An arginine projects from a helix at one side of the site, offering a binder both a positive charge and a long aliphatic stem. It belongs to the target, a carbohydrate kinase FGGY C-terminal domain-containing protein from the Terrabacteria group, whose site also includes an exposed strand edge and nonpolar helical surfaces. All structures and effects described here are predictions from a structural model, plausible but untested by experiment.

Target sequence: MPRQIQQYCQQTGQAIPRTEGEIFRCIAESLALRYRFVLEHIEDLVLKRFSGLHIVGGGSQNTLLCQYTANALGRAVWAGPVEATAIGNLLVQYISLGYLENLQQARYLVRQSFPIHTYQPYQVSQWDDAYTRFLQVIQA

Starting binder sequence: DDDDANLTVLVATDDDNKLYAAAINLDDEDVDLSEYPIAEFPPTEHPIEDAVIIGMLFAQAVKTGNLKEAVKLIKKFFKNQ

Co-folded model of the target and the binder:
């Protein structure tokens, strides 16, 4: 794994990581660029341009990834909660049992139960350049 | 790497406050958009809370393999506000 990551960074013009912390940053950069790739293809499929993105589930716990995703998109990112599948199962049960009767009750539950973190983009032009290099690598 | 930790739902908001949900697994090789389940939802005045609700229900539905039924439930729930 580390050698594959180092080869990817070399191919995309990123610094070759030497420490575990640098490797984790390189992974986060790669994932953020993949999120942009997926989002832009969804935009093309639905013929809309998105103004913001919510990351729900496991990816939301990685604060570096969430910040890098906002930078890569040039758009605000909201993140949380991490345990989306487990909470989603509880929501389905509450709706089925009649404990949540309408959307306003569900919205109130969300506001009271889970922190949602906001990430504003920065260094957008540098991330646009990185995305161009990313596209060259995945299209080869 | 836990399977649940790798399941991420992206819920995007457009300029009309419509919401679009897709579940992706980024651990694997190439991204193939023809294999992504994508769902569209009506406009909302509460896009942050609704994106969280949709994301959690969508993640549960993808894990259980009941996505079509879950999308119907979510849309019905959003109509009854």
């Amino acid at each position: 794994m580390p050698r594959q990551i180092q080869q990817y960074c070399q191919q995309t013009g990123q610094a070759i990581p030497r420490t575990e912390g640098e490797i984790f940053r390189c992974i986060a950069e790669s994932l953020a660029l993949r999120y942009r790739f997926v989002l832009e293809h969804i935009e093309d499929l639905v013929l809309k341009r998105f103004s913001g993105l919510h990351i729900v589930g496991g990816g939301s716990q990685n604060t570096l990834l969430c910040q890098y995703t906002a930078n890569a998109l040039g758009r605000a990112v909201w993140a949380g909660p991490v345990e989306a599948t487990a909470i989603g199962n509880l929501l389905v049960q509450y709706i089925s049992l009649g404990y949540l009767e309408n959307l306003q009750q569900a919205r109130y539950l969300v506001r009271q139960s889970f922190p949602i973190h906001t990430y504003q983009p920065y260094q957008v032009s540098q991330w646009d350049d990185a995305y161009t290099r990313f596209l060259q690598v995945i299209q080869a | 790497d836990d399977d649940d930790a790798n399941l991420t739902v992206l819920v995007a908001t457009d300029d009309d406050n419509k919401l679009y949900a897709a579940a992706i697994n980024l651990d694997d090789e190439d991204v193939d958009l023809s294999e992504y389940p994508i769902a569209e939802f009506p406009p909302t005045e509460h896009p942050i809370e609704d994106a969280v609700i949709i994301g959690m229900l969508f993640a549960q539905a993808v894990k259980t393999g009941n996505l079509k039924e879950a999308v119907k439930l979510i849309k019905k729930f959003f109509k009854n506000q």

The arginine is target R107, and binder D50 forms a salt bridge with it. The binder's first strand pairs with the target's backbone between S51 and G59, while its second strand and the following loop cover the target helix bearing Y35, V38 and I42. Its second and third helices meet the surface around target A84, L91 and L103. Every change below is made in the binder, and each mutant is compared with the reference, the best design up to that point.

Consider S34D, H46R and F77L together. Relative to the starting design, predicted affinity is lowered. Binder position 34 has no steady contact in either form. R46 still lies against target R107 but brings a like charge near R111, and the smaller L77 loses target L100 and A106. Repulsion and poorer filling could each contribute.

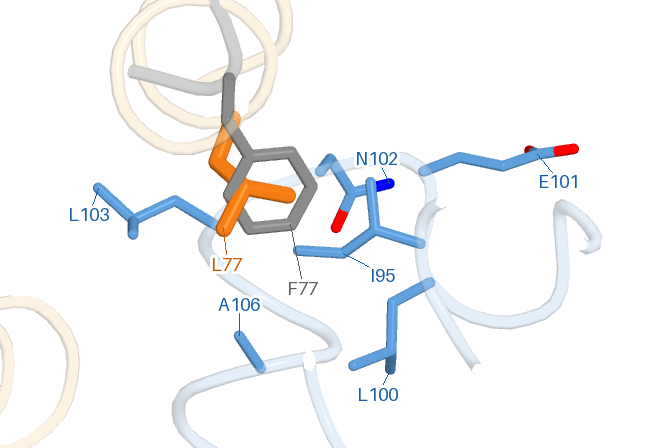
F77L beside target I95, L103 and A106, with the old side chain gray, the new one orange and the target's residues blue. Throughout, dashed lines are the polar contacts of just the one model drawn; the text follows the consensus of the predictions, so the two can differ.

For T13K with L26E, the model suggests a gain in affinity. K13 keeps its strand pairing and adds a hydrogen bond to target S51. E26 gives up the leucine's contacts with target L31, R34 and Y35 and instead hydrogen-bonds to the backbone of G59. Either new polar contact may be responsible, and this mutant becomes the reference.

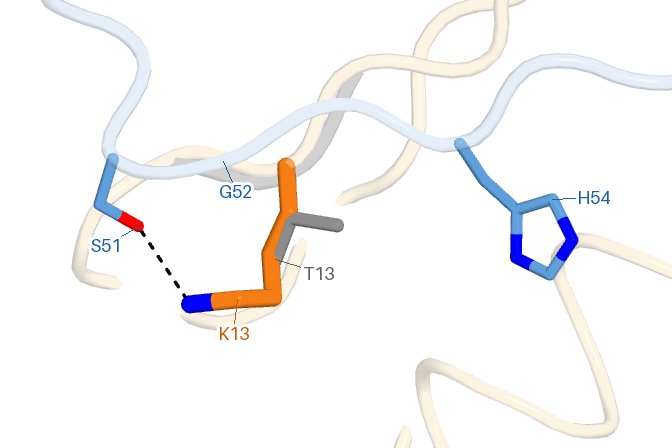
T13K with target S51, G52 and H54.

If we introduce V52A, L57E and F77Y, we expect looser binding. A52 only grazes target P81, V110 and I116, which the valine covered, and E57 loses L91 while bringing a charge to a nonpolar surface. Y77 gives up target A106 but hydrogen-bonds to the backbone of N102 and L103. Reduced hydrophobic contact along the binder's second helix is a plausible cause.

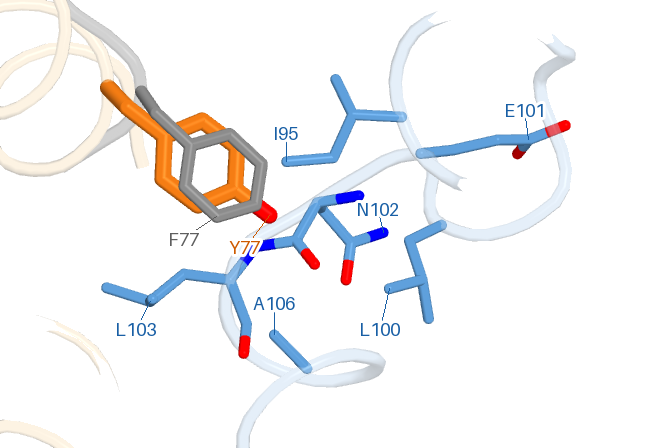
F77Y among target I95, N102, L103 and A106.

Consider next D14Q, D16S and G55Y, for which computed affinity falls steeply. Binder position 14 remains marginal, while S16 forfeits the salt bridge to target K48. Y55 presses against target V56, and the binder's first strand loses its hydrogen bonds to G58 and G59. A ring in place of glycine may wedge the strands apart, although the lost salt bridge could also matter.

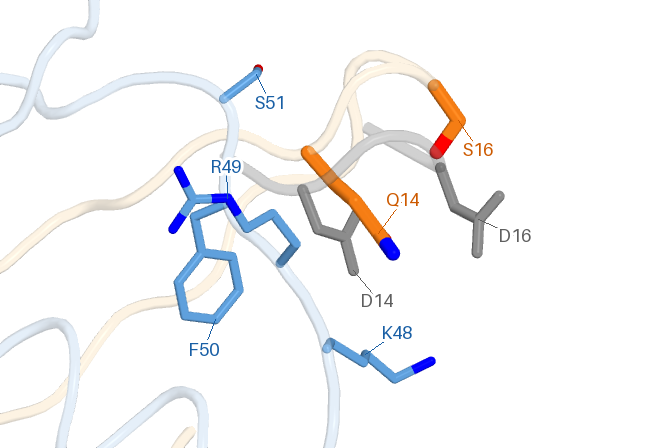
D14Q and D16S near target K48, R49, F50 and S51.

The likely effect of N6A, Y36F and D50N is a loss of affinity. Binder position 6 had little contact to lose. F36 trades a hydrogen bond to target R34 for contact with I42, and N50 reduces the salt bridge with R107 to a neutral hydrogen bond. Weaker pairing with these arginines may explain the result.

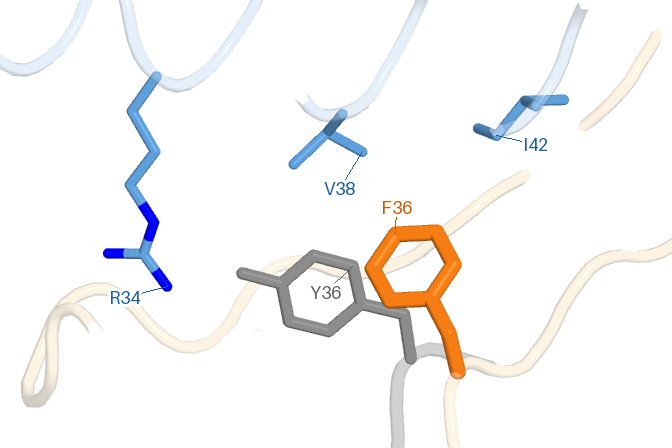
Y36F with target R34, V38 and I42.

With D50W alone, the model gives looser binding. The tryptophan reaches target L103 but abandons the salt bridge to R107. Binder E49 takes up that arginine and loses its nonpolar contacts with target V110 and R111. A compact acid therefore appears to serve better here than added hydrophobic bulk.

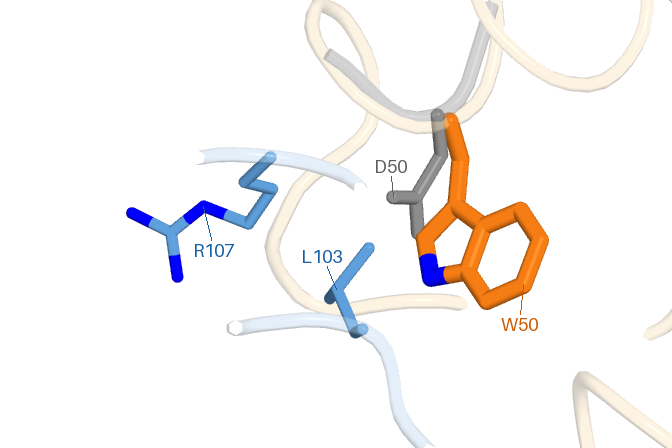
D50W with target L103 and R107.

Take I38F, in the binder's third strand: predicted affinity is raised. Both side chains rest against target I42, but the neighbouring loop adjusts, with binder Y36 gaining a hydrogen bond to target H41 and binder L33 shifting toward R34. The broader ring probably covers this nonpolar patch more fully. The change is carried forward.

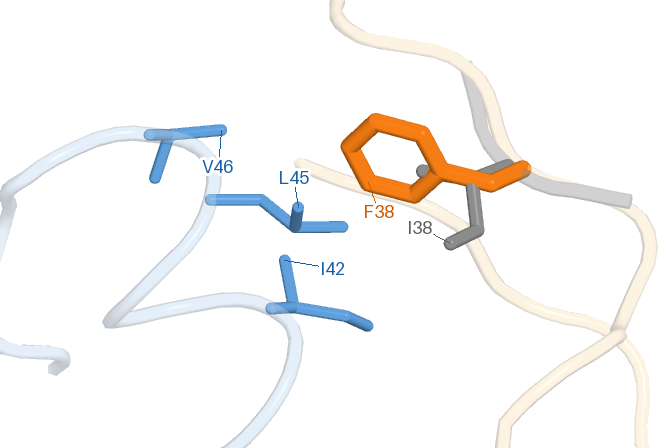
I38F against target I42, L45 and V46.

For E26D, Y36L and I48M, the calculation points to a gain in affinity. In the current reference, E26 hydrogen-bonds to target Y35, and the shorter aspartate keeps that bond while touching L31. L36 retains target V38 and I42 but releases H41, and M48, like the isoleucine, lies against target W78. Binder D28 and E29 also gain backbone hydrogen bonds to target R34, suggesting a better-seated loop. All three changes enter the reference, their separate contributions unknown.

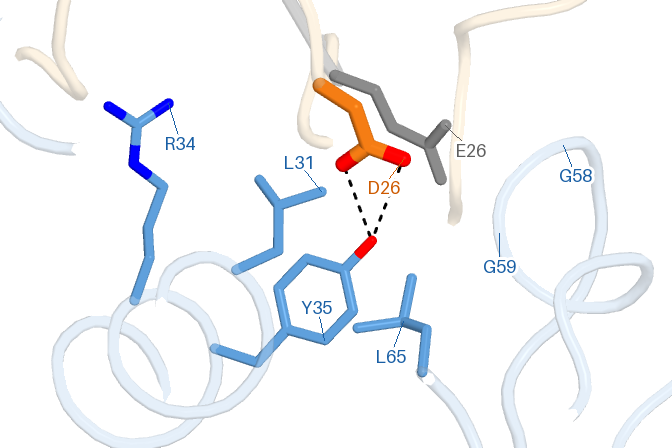
E26D near target L31, R34, Y35 and G59.

If we introduce I24P, modelled binding holds steady. The proline keeps target Y35 and loses V38, while a backbone hydrogen bond to R34 passes from binder E29 to N25. The region seems able to absorb this rearrangement, and the reference retains I24.

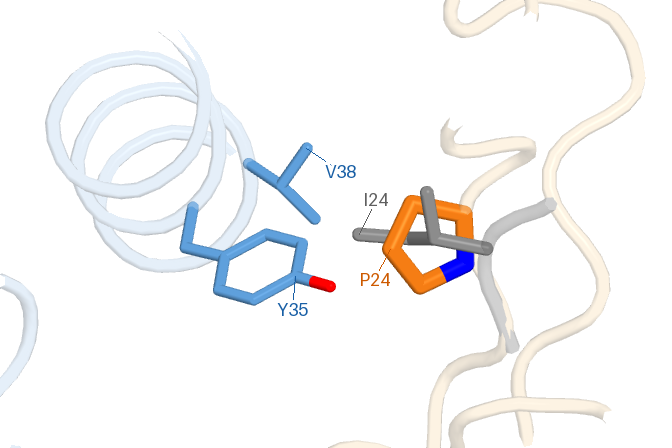
I24P with target Y35 and V38.

Consider E49H, M56L and K63M, which leave predicted affinity neither raised nor lowered. H49 loses the salt bridge to target R111 and the contact with V110. L56 occupies much the same hydrophobic pocket as the methionine, exchanging target F114 for V56, and M63 keeps target T85. These positions appear tolerant, unless opposing effects cancel, and none of the changes is kept.

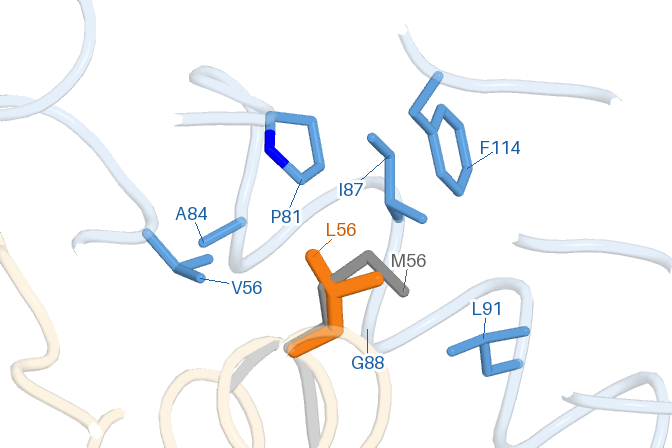
M56L among target V56, P81, A84, I87, L91 and F114.

The model's reading of V9Y, H46W and F78V is a probable loss of affinity. Y9 preserves the backbone pairing with target V56 and adds side-chain contact, while W46 and V78 keep target R107 and L103, respectively. Elsewhere, binder F38 loses target L45 and binder E29 its bond to R34, but the contacts offer no clear explanation.

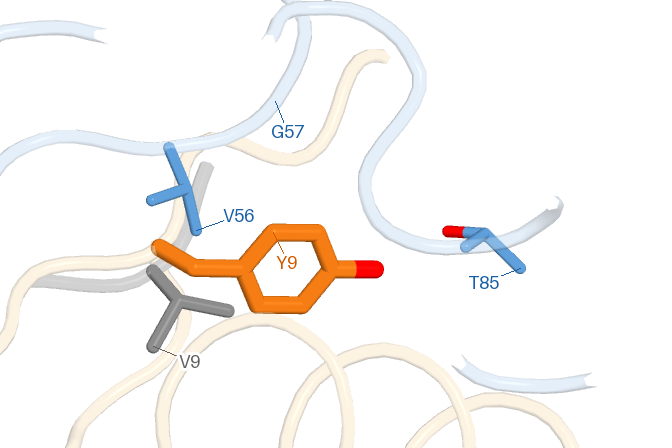
V9Y with target V56, G57 and T85.

On introducing D28W, L33H and Q60H, we expect weaker binding. W28 leaves target R34 for the N-terminal residues M1, Q4, I5 and Y8. H33 keeps target F37 but loses V38 and H41, and H60 gains V92 at the cost of a hydrogen bond to N89. The new aromatic contacts seemingly fail to repay the looser cover of target V38 and the lost hydrogen bonds.

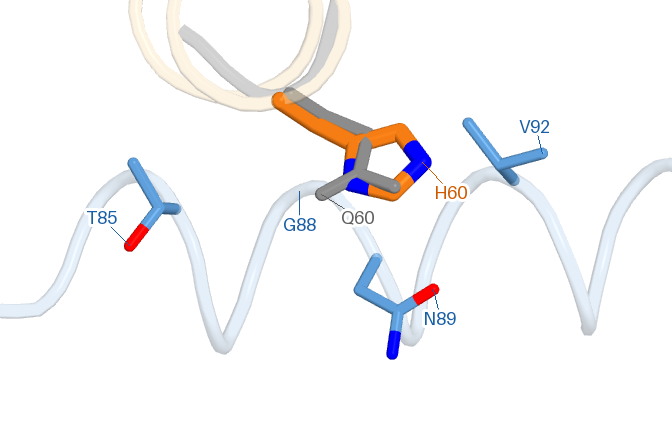
Q60H with target T85, G88, N89 and V92.

Now take D27E with E49P: computed affinity is essentially unchanged. Binder position 27 goes from brushing target P2 to no steady contact. P49 still touches target R107, V110 and R111 without forming a salt bridge. Together with the E49H mutant, this suggests that the charge at position 49 is dispensable. The reference stands.

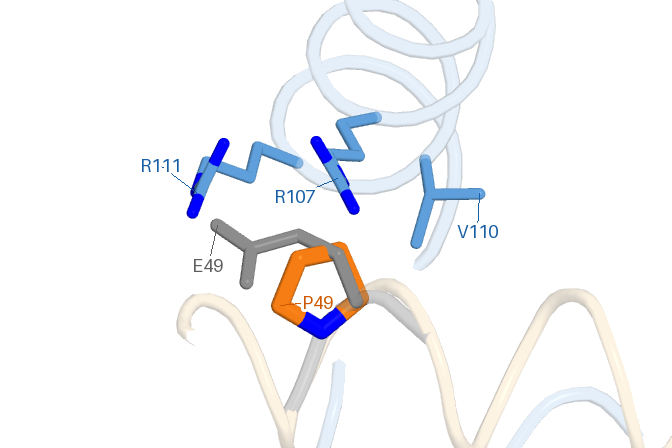
E49P with target R107, V110 and R111.

For V11H with F77R, the prediction is a loss of affinity. H11 keeps the backbone pairing with target H54 and touches V56, but nearby binder K13 loses its backbone bonds to S51. R77 leaves the pocket formed by target I95, N102, L103 and A106, reaching only L100. A charged side chain probably suits that largely nonpolar pocket poorly, and the disturbed strand may add to the cost.

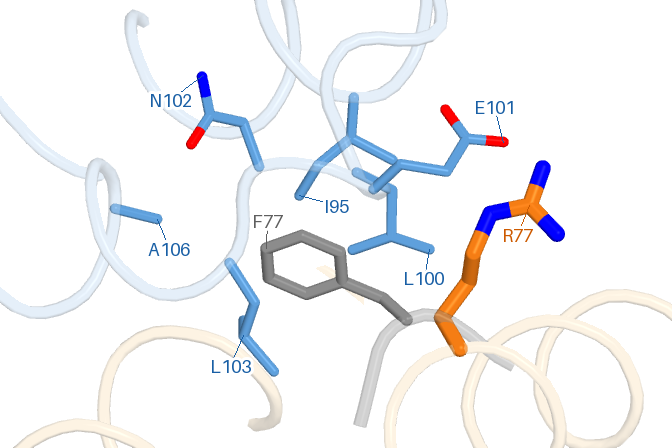
F77R near target I95, L100, L103 and A106.

If L10N and I24T are introduced, modelled binding loosens. N10 remains beside target Y35 and L53 but loses L39, and T24 scarcely reaches Y35 or V38. Both changes put polar groups against a hydrophobic face, where they would probably shed water without finding good partners.

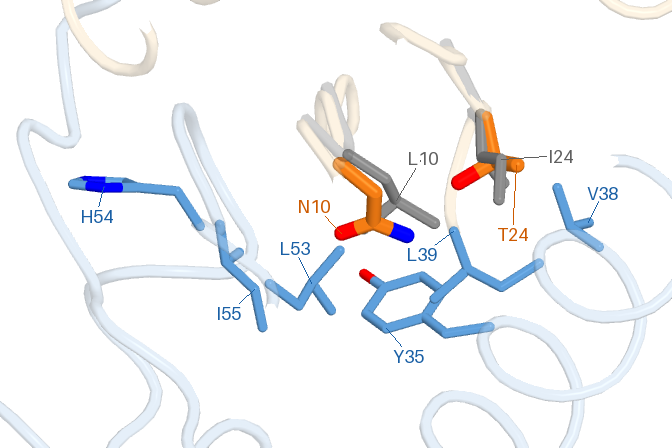
L10N and I24T with target Y35, V38, L39 and L53.

Consider F77Y by itself. Predicted affinity stays about level. The ring keeps target I95, N102 and L103 and loses A106, while new hydrogen bonds form to the backbone of L100 and N102. This looks like an even exchange, and it implicates V52A or L57E in the earlier mutant containing Y77, although the reference has since changed. F77 is retained.

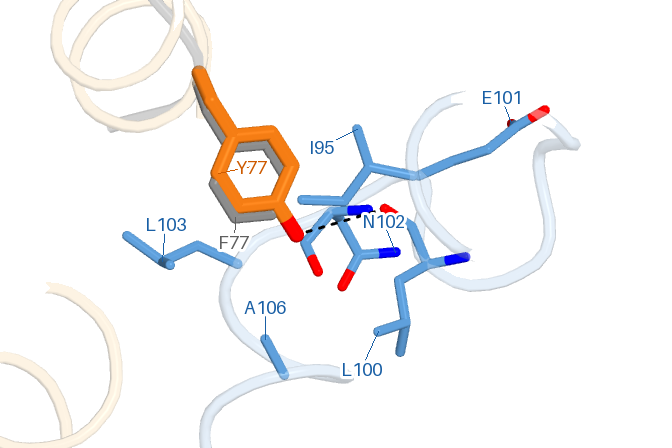
F77Y with target I95, L100, N102, L103 and A106.

V11S with E29D probably costs affinity, according to the model. S11 maintains the backbone pairing with target H54, though binder K13 loses its bond to G52. The shorter D29 loses both a salt bridge to target R3 and the backbone bond to R34. The acid may need the reach of glutamate, and serine generally supports a strand less well than valine.

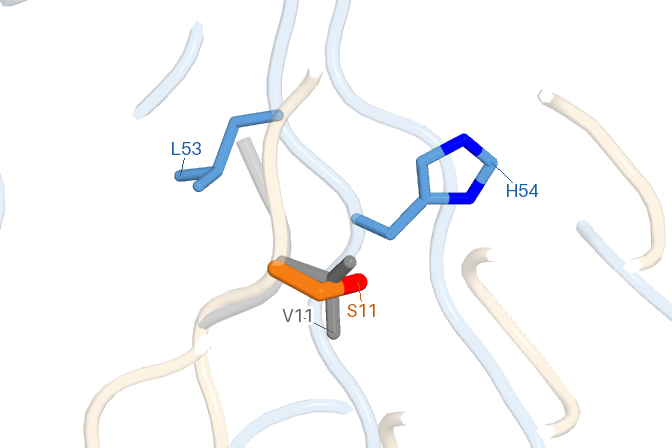
V11S with target L53 and H54.

With K13H, D27F and I53Q, the expected result is looser binding. H13 preserves the hydrogen bonds to target S51 and G52 and adds close contact with both, while F27 merely brushes M1. Q53 gains a bond to the backbone of target A106 but loses V110, and binder F77 slips from N102 and A106. The polar residue at position 53 is the likeliest cause, though it is not tested alone.

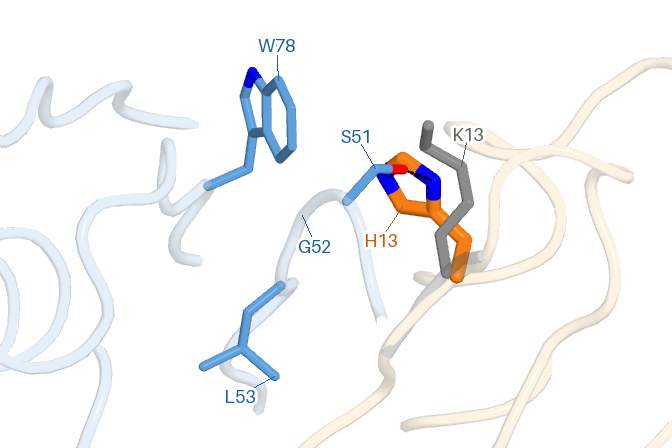
K13H with target S51, G52, L53 and W78.

The best design overall is thus the reference established by E26D, Y36L and I48M. It differs from the start by T13K, L26D, Y36L, I38F and I48M, and is predicted to bind far better, with a confidently modelled interface.

Final binder sequence: DDDDANLTVLVAKDDDNKLYAAAINDDDEDVDLSELPFAEFPPTEHPMEDAVIIGMLFAQAVKTGNLKEAVKLIKKFFKNQ

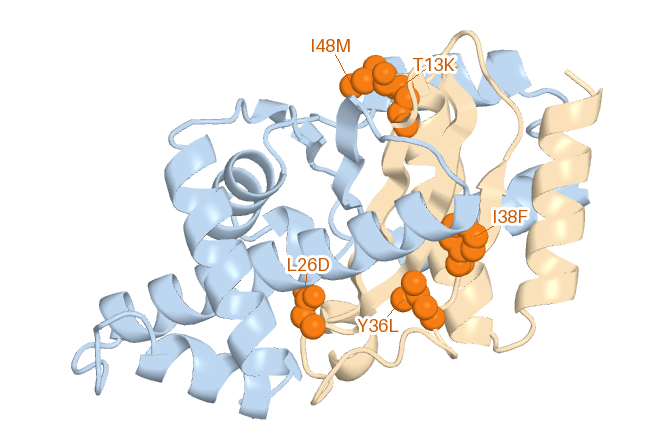
The final complex, with the target pale blue, the binder pale orange and the side chains that differ from the start as orange spheres.

The predictions favor a binder whose residues 7 to 13 pair continuously with the target's strand edge, with valines at 9 and 11 and a small residue at nearby position 55. They favor hydrophobic side chains at binder positions 10, 24, 33 and 36, and phenylalanine at 38, to cover the target helix from Y35 to L45. Nonpolar residues at binder positions 52, 53, 56 and 57 suit the surface around target P81, L91 and V110, and phenylalanine or tyrosine at 77 suits the pocket beside L103.

Among polar contacts, the clearest predicted preference is for binder D50 opposite target R107. Mutants tested in combination also support binder D16 at target K48, E29 at R3, D26 at Y35 and K13 at S51, whereas binder positions 27, 49 and 63 appear more permissive. The model argues against bulk beside the paired strands, polar or charged groups on the hydrophobic patches, and added positive charge near target R107 and R111.